Scientist: The target is the large ribosomal RNA subunit accumulation protein YceD, from Comamonadaceae.

Target sequence: MAHTEFNPRHLLVEVFANEGASLQQVAPLAQMERLVESVQGSVEGLNVQWRAQGETRVQRYGAKPQVWLHLQASAHVPMTCQRCLSEASIPLEIDQSYRFVATENEALDEDEDSEEDILVLSRDFDVLELLEDELIMALPPIPKHDQCPQAPSFEAADDDFSGGEQAKPNPFAVLQKLKREGGT

Starting minibinder: QSSYGRRGLERFLERYEERYEQFQEALEEDPGLTPRLKEALEQRFIALAFNDYGYFQRRFERRHQQ

Co-folded model of the target and the binder:
Amino acid sequence: MAHTEFNPRHLLVEVFANEGASLQQVAPLAQMERLVESVQGSVEGLNVQWRAQGETRVQRYGAKPQVWLHLQASAHVPMTCQRCLSEASIPLEIDQSYRFVATENEALDEDEDSEEDILVLSRDFDVLELLEDELIMALPPIPKHDQCPQAPSFEAADDDFSGGEQAKPNPFAVLQKLKREGGT
Amino acid sequence: QSSYGRRGLERFLERYEERYEQFQEALEEDPGLTPRLKEALEQRFIALAFNDYGYFQRRFERRHQQ
């Protein structure tokens, strides 16, 4: 009963991984409130096709099994093309893997050679929230058509612009340093 | 106590840092963008990213309040 039915909003990740289970669903974009705020145009009738797969891995004989979650998704979202100012249908593709560890301290102490995200194991994990976060992160910072159907709205080059601008501090790097120094 | 945790929040910040660097490179390499449009796009990128960060920060703080 419970171990064969998985709720994506309240996922028992360790059980999901131990069973090698998967979920595959189609979710309406309109249910993703934060994503809808980040796009332009109607999302009515638009969907995300997504799949989550759990896995355990044993890196060496006798080692503790690693808990993994693999998330794949695809969608098209409406955005305003920044070259021609007409609507563009922007494809989003997600293909991410997450390794779960038992505690926050373990997550901080792990060797960070991996490019996969490390998350803290939970008995109540919201995969749909994760999916929305990943879709928002996949939005292009400068949305554009591959080929605009209309002439661009903005003119080319400004000769008065100096290319010698100083490198600006990355505002997110500053936030990272403050957060790490305040953590204990 | 669901979803992320401190490490997950830190991972998202690392991804925003990487995206900002990629965004700056894309602005420099796009010949169709005027300097004023580049500035407007940067302000929009920063505003949207900070809205998302505020969401995660509030959620992280609620988990650890008490």
């Amino acid at each position: 009963m419970a171990h064969t039915e998985f709720n994506p909003r309240h996922l028992l990740v360790e059980v999901f991984a131990n069973e090698g289970a998967s979920l595959q669903q189609v979710a309406p974009l309109a249910q993703m409130e934060r994503l809808v705020e980040s796009v332009q145009g109607s999302v009515e009738g638009l969907n995300v096709q997504w799949r989550a797969q759990g896995e355990t891995r044993v890196q060496r004989y006798g080692a503790k099994p690693q808990v993994w979650l693999h998330l794949q998704a695809s969608a098209h979202v409406p955005m305003t093309c920044q070259r021609c100012l007409s609507e563009a249908s922007i494809p989003l593709e997600i293909d991410q893997s997450y390794r779960f560890v038992a505690t926050e301290n373990e997550a901080l102490d792990e060797d960070e050679d991996s490019e996969e995200d490390i998350l803290v194991l939970s008995r109540d994990f919201d995969v749909l929230e994760l999916l929305e976060d990943e879709l928002i992160m996949a939005l292009p910072p400068i949305p554009k058509h591959d080929q605009c159907p209309q002439a661009p709205s903005f003119e080319a080059a400004d000769d008065d612009f100096s290319g010698g601008e100083q490198a600006k501090p990355n505002p997110f790097a500053v936030l990272q340093k403050l957060k790490r120094e305040g953590g204990t | 106590q669901s979803s992320y945790g401190r490490r997950g929040l830190e991972r998202f910040l690392e991804r925003y840092e990487e995206r900002y660097e990629q965004f700056q490179e894309a602005l420099e390499e796009d010949p169709g963008l005027t300097p004023r449009l580049k500035e407007a796009l940067e302000q929009r990128f920063i505003a949207l990213a900070f809205n998302d960060y505020g969401y995660f920060q509030r959620r992280f703080e609620r988990r650890h309040q008490q």

Colleague: All structures and changes in binding here are computed, not measured.

Scientist: Should the binder swap R44M be considered a downgrade from the starting design?

Colleague: Yes, a predicted downgrade, so the start remains the running best. R44, in the binder's second helix, only grazes target S38 and Q40. With methionine, the binder has no reliably modelled placement. Those polar neighbors may prefer arginine, but such faint contacts hardly explain the loss.

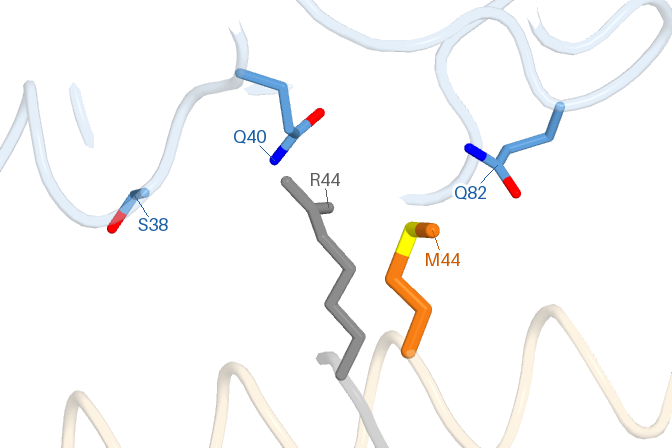
R44M near target S38, Q40 and Q82, with the old side chain gray, the new one orange and target residues blue. Dashes in these pictures mark polar contacts in a single prediction; some don't hold up in repeat predictions, and the text doesn't count them.

Scientist: Tell me whether R7H+F45Y affects how the binder binds the target.

Colleague: It seems to: predicted binding improves, and both swaps carry forward. In the first helix, H7 keeps arginine's backbone hydrogen bond to target E104 and its contact with A107, and adds D111 and I118. In the second, Y45 rests against target P141 as phenylalanine did. The compact histidine ring may fit its site better, though neither swap is tested alone.

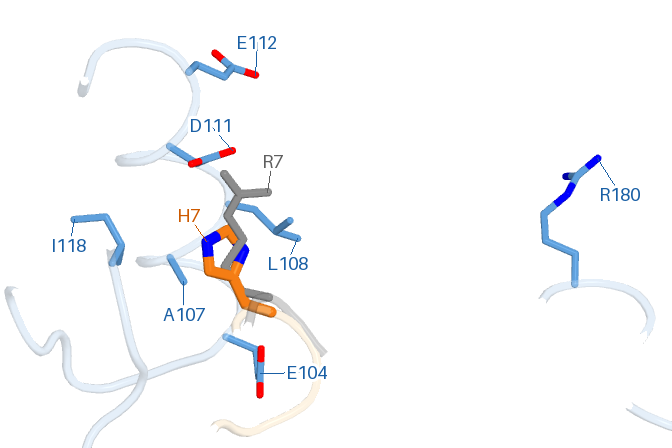
R7H with target residues including E104, A107, D111 and I118.

Scientist: Does E28A disrupt the binder's association with the target?

Colleague: No, association is predicted to improve, and A28 joins the running best. Neither side chain at this first-helix position makes lasting contact with the target, although binder Y53 gains a hydrogen bond to target Q176. Alanine may steady the helix or ease repulsion from an acidic target, but the contacts don't settle the cause.

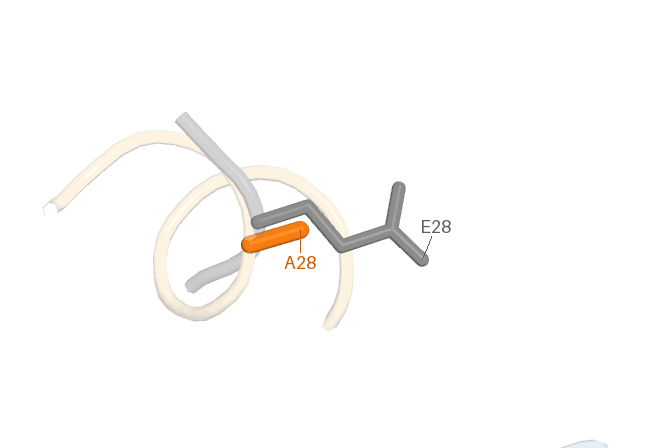
E28A, with no target residue close enough to draw.

Scientist: What is the expected effect of S3P+R6E+E42V on binding?

Colleague: It is expected to diminish greatly, with no dependable pose, so the swaps are dropped. In the running best, S3 in the opening loop hydrogen-bonds to target E129 and the D126 backbone, R6 bonds through its backbone to target E104, and E42 forms a salt bridge with target K168. Proline lacks serine's hydrogen-bond donors, E6 would put acid near acid, and valine cannot pair with lysine. Any of these could contribute.

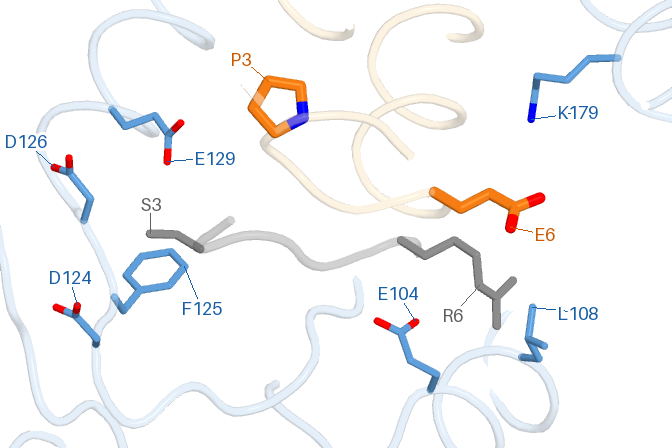
S3P and R6E laid onto the earlier design's pose, near target E104, F125, D126 and E129.

Scientist: Would Y4K+E17K be a downgrade from the running best?

Colleague: Yes, a large predicted downgrade, with no trustworthy placement, and we keep neither swap. Binder Y4 lies against target F125, L130 and D133, hydrogen-bonding to D133 and the backbone of E129 and L130. Binder E17, in the first helix, touches target F172 and A173 and bonds through its backbone to N170. Lysine probably cannot replace tyrosine's combination of ring and hydroxyl, but E17K may share the blame.

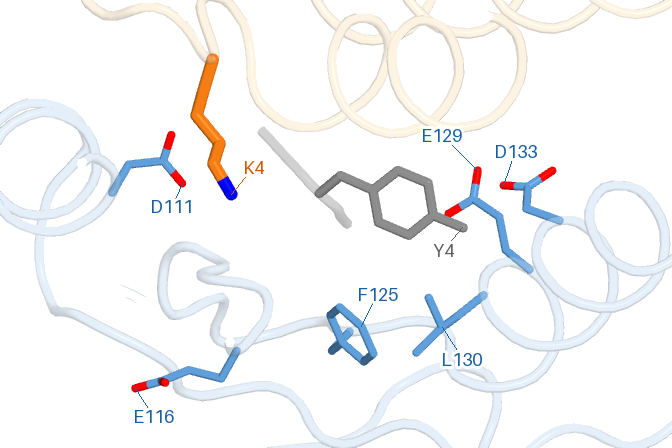
Y4K laid onto the earlier design's pose, near target F125, E129, L130 and D133.

Scientist: Tell me whether L37R affects binding.

Colleague: It doesn't appear to in the prediction, so the running best stands. L37, in the second helix, only brushes target Q82 and F154. Arginine reaches further, hydrogen-bonding to the target's Q82 backbone, touching L85 and forming a salt bridge with E155. Meanwhile, binder Y4 loses its bonds to the target backbone and binder F12 leaves target L130, so gains and losses may cancel.

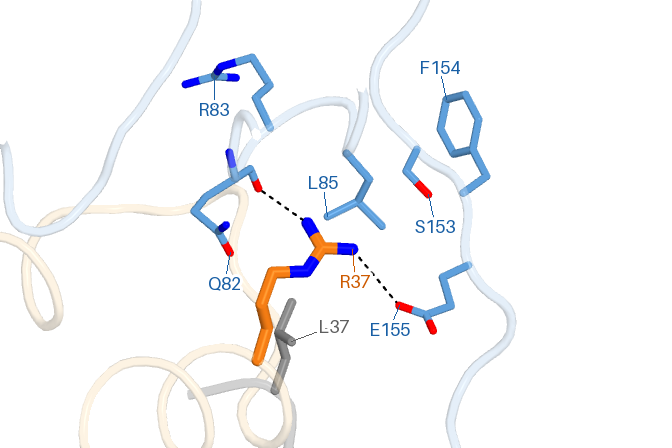
L37R with target residues including Q82, L85, F154 and E155.

Scientist: Does F12W+R63N disrupt association?

Colleague: No, predicted association is essentially unaffected, and the pair is not adopted. Binder F12, in the first helix, sits against target L130, D133, E134 and M137. Tryptophan keeps all but L130, so the larger ring seems tolerated without adding anything. Position 63 stays clear of the target either way. Binder Y4 again loses its bonds to the target backbone, and Y53 its bond to target Q176.

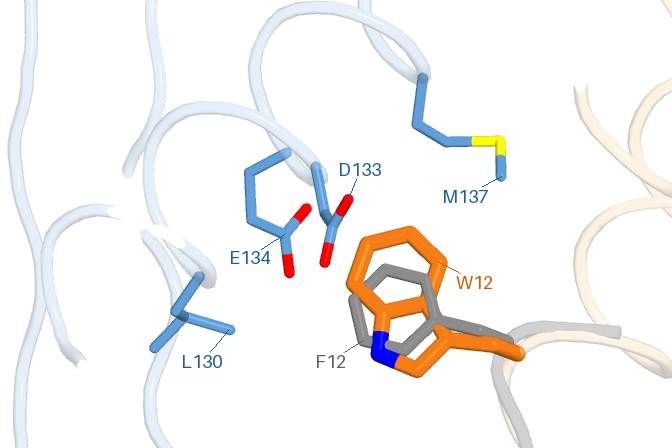
F12W beside target L130, D133, E134 and M137.

Scientist: In short, what should R6Q+A26P+R59N do to binding?

Colleague: It is expected to fall sharply, leaving no credible pose, so these swaps are discarded. Beforehand, binder R6 has its backbone bond to target E104, A26 touches target I142, and R59 sits near the like-charged target R34. Asparagine would remove that repulsion, but proline at 26 could distort the first helix. That is a plausible culprit, though it isn't isolated.

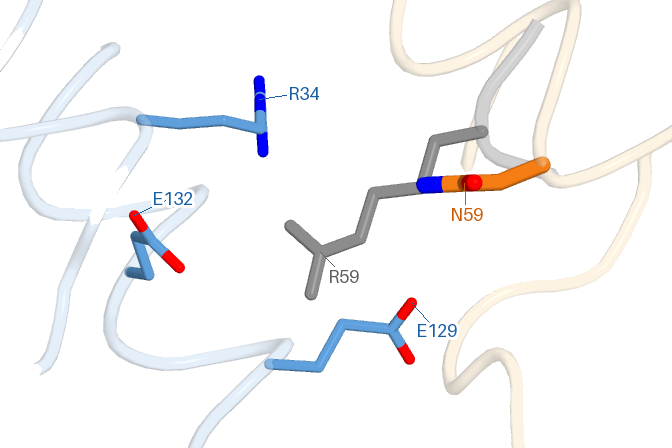
R59N laid onto the earlier design's pose, near target R34, E129 and E132.

Scientist: Should R6I+L37R+H64L count as a downgrade?

Colleague: No, a predicted upgrade, and all three enter the running best. I6 keeps the backbone bond to target E104, which needs no arginine side chain. R37 again bonds to the target's Q82 backbone, and L64, near the binder's end, touches target G183 where histidine had no lasting contact. Binder R36, D52 and F60 also gain contact with target F161, I136 and K179, respectively, while the Y53 bond to target Q176 goes. L37R alone was neutral, so the gain probably involves the other swaps or the combination.

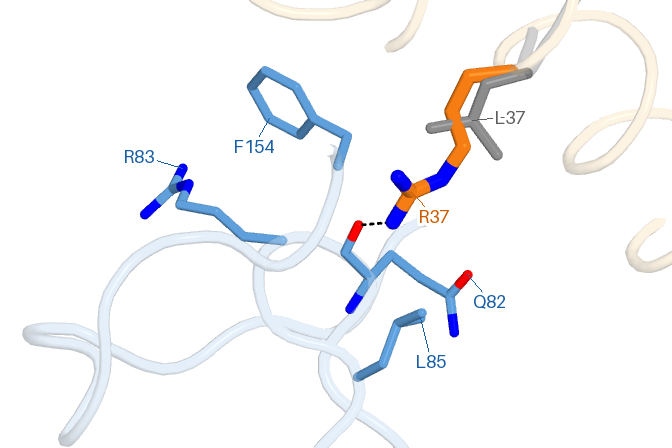
L37R beside target Q82, R83, L85 and F154.

Scientist: Tell me whether S3P+D52L changes how the binder binds.

Colleague: It seems to: predicted binding weakens greatly, and both are rejected. P3 touches target F125 and E129 but loses serine's hydrogen bonds to D126 and E129. In the second helix, D52 has a salt bridge to target R34 and contact with I136, whereas leucine only skims R34, D133 and M137. Both swaps remove polar pairings, so either could be costly.

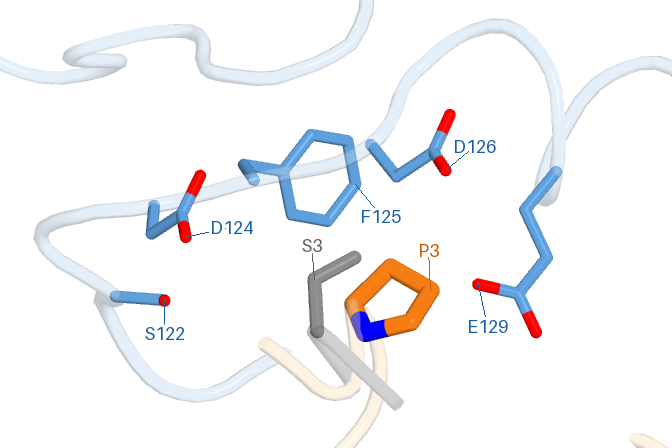
S3P near target residues including F125, D126 and E129.

Scientist: Does L64F disrupt association?

Colleague: Yes, association is predicted to suffer, so leucine stays. Phenylalanine loses the contact with target G183 and finds no replacement. Further away, binder E17 loses its hold on target N170 and A173, and binder R36 its salt bridge to target D158. The bulkier ring may shift how the binder sits, though the link to those distant losses is unclear.

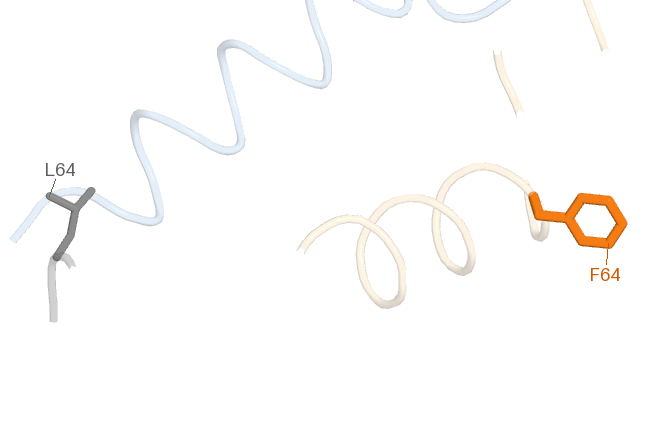
L64F with the old binder laid onto the new pose and no target residue close enough to draw.

Scientist: What effect on binding is expected from E14R+A26G+R44H?

Colleague: It is expected to diminish, and the running best is unchanged. Binder E14, in the first helix, touches target Q176 and forms a salt bridge with K179, while arginine sets a positive charge beside that lysine. G26 retains only faint contact with target I142 and may loosen the helix. H44 loses arginine's hydrogen bond to target Q40. Each is a plausible cost, and they can't be separated here.

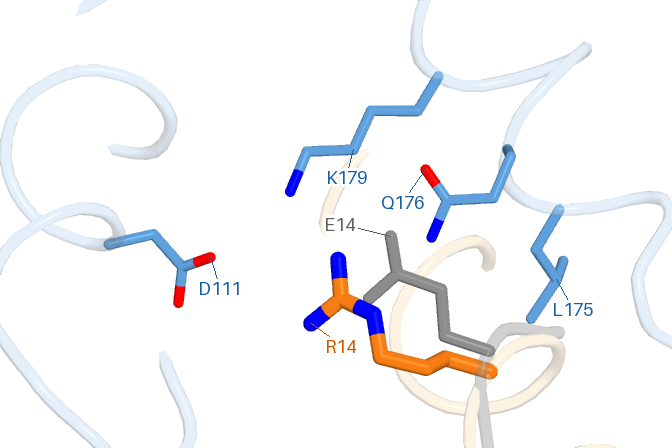
E14R near target residues including Q176 and K179.

Scientist: Is A26M a downgrade from the running best?

Colleague: No, it is predicted to be an upgrade and carries forward. Alanine scarcely reaches target P141 and I142, while methionine settles against both. A longer, helix-friendly nonpolar side chain probably covers this hydrophobic patch better. Binder R44 also gains contact with target Q82. The R36 salt bridge to target D158 and the L64 contact with target G183 disappear, suggesting neither is essential.

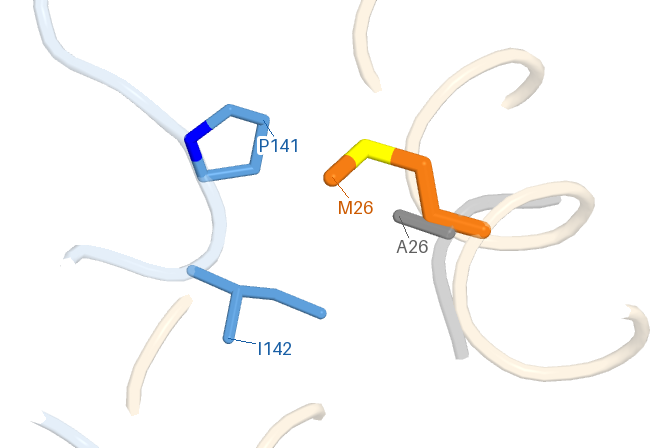
A26M beside target P141 and I142.

Scientist: Tell me whether E39R+D52L affects binding.

Colleague: It seems to: predicted binding is much weaker, so neither stays. In the second helix, E39 rests against target F161, and arginine loses that contact. L52 again gives up the salt bridge to target R34, along with the I136 contact. Binder R37 and R44 also lose hydrogen bonds to target Q82 and Q40, respectively. Suspicion of D52L grows, though E39R has its own loss.

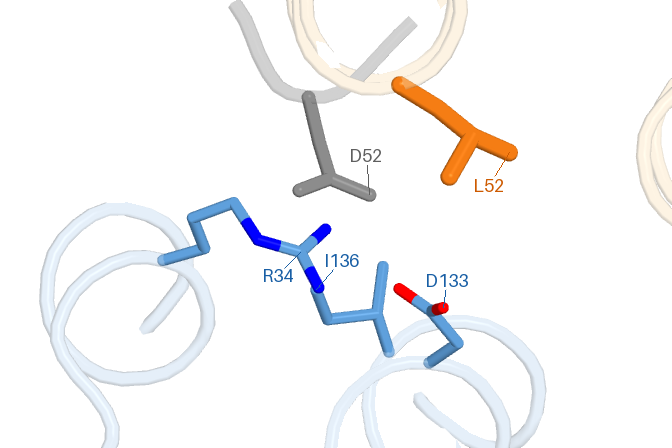
D52L near target R34, D133 and I136.

Scientist: Does S3A+G32E+D52L disrupt association?

Colleague: Yes, the predicted disruption is severe, and the set is dropped. A3 keeps a backbone bond to target E129 but loses the bond to D126. E32, in the loop between the binder's helices, forms salt bridges with target R83 and K144 where glycine had no lasting contact. L52 once more cannot pair with target R34. Every variant carrying D52L fares far worse, which suggests that salt bridge matters, although the swap never appears alone.

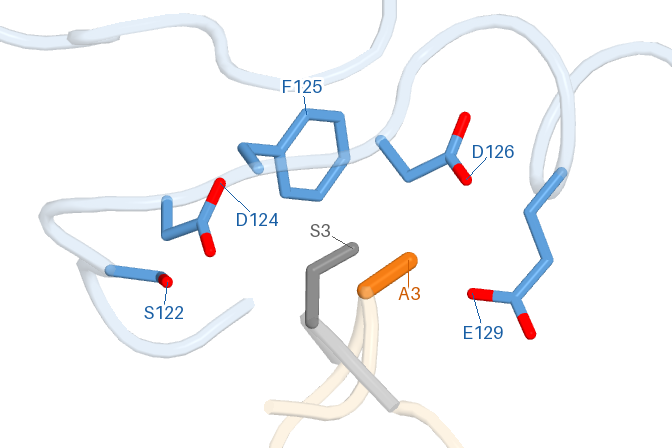
S3A near target residues including F125, D126 and E129.

Scientist: Briefly, what is the expected effect of I6V+E10A?

Colleague: Essentially no effect on binding is expected, so the running best stands. V6 keeps isoleucine's backbone bond and contact with target E104. A10, in the first helix, still touches target K179 but loses glutamate's salt bridge, and binder D30 loses its bridge to target K144. Those charge pairs look dispensable in this setting.

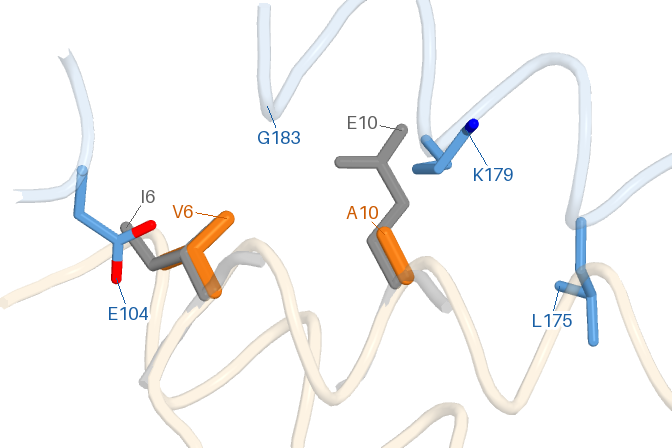
I6V and E10A near target E104, L175, K179 and G183.

Scientist: Which design is best overall?

Colleague: The one carrying R6I+R7H+A26M+E28A+L37R+F45Y+H64L. It has a confidently modelled interface and is predicted to bind far better than the start.

Final sequence: QSSYGIHGLERFLERYEERYEQFQEMLAEDPGLTPRRKEALEQRYIALAFNDYGYFQRRFERRLQQ

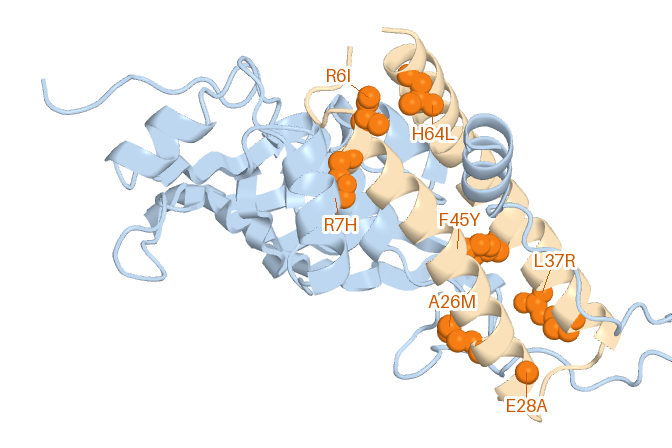
The whole final complex, with the target pale blue, the binder pale orange and side chains that differ from the start as orange spheres.

Scientist: What does this target want from a binder?

Colleague: The predictions favor nonpolar cover for its hydrophobic patches. Binder F23 and M26 cover target P141 and I142, with methionine at 26 the clearest gain from a single contacting swap. Binder F12 and Y16 meet target M137, while Y16, Y20, Y45 and Y53 gather around target F172, though most of these are never varied.

They also favor specific polar partners: serine at binder position 3 for target D126 and E129, tyrosine at 4 for L130 and D133, glutamate at 14 for K179, arginine at 44 for Q40, and aspartate at 52 for R34. Histidine at 7 appears to suit target A107, D111 and I118, while 6 accepts isoleucine or valine. Most of these preferences are inferred from combined swaps.

The predictions argue against leucine at 52, methionine at 44 and phenylalanine at 64, and less directly against proline at 3, proline or glycine at 26, and a positive charge at 14. Added salt bridges, as at 32 or 37, do not guarantee better predicted binding.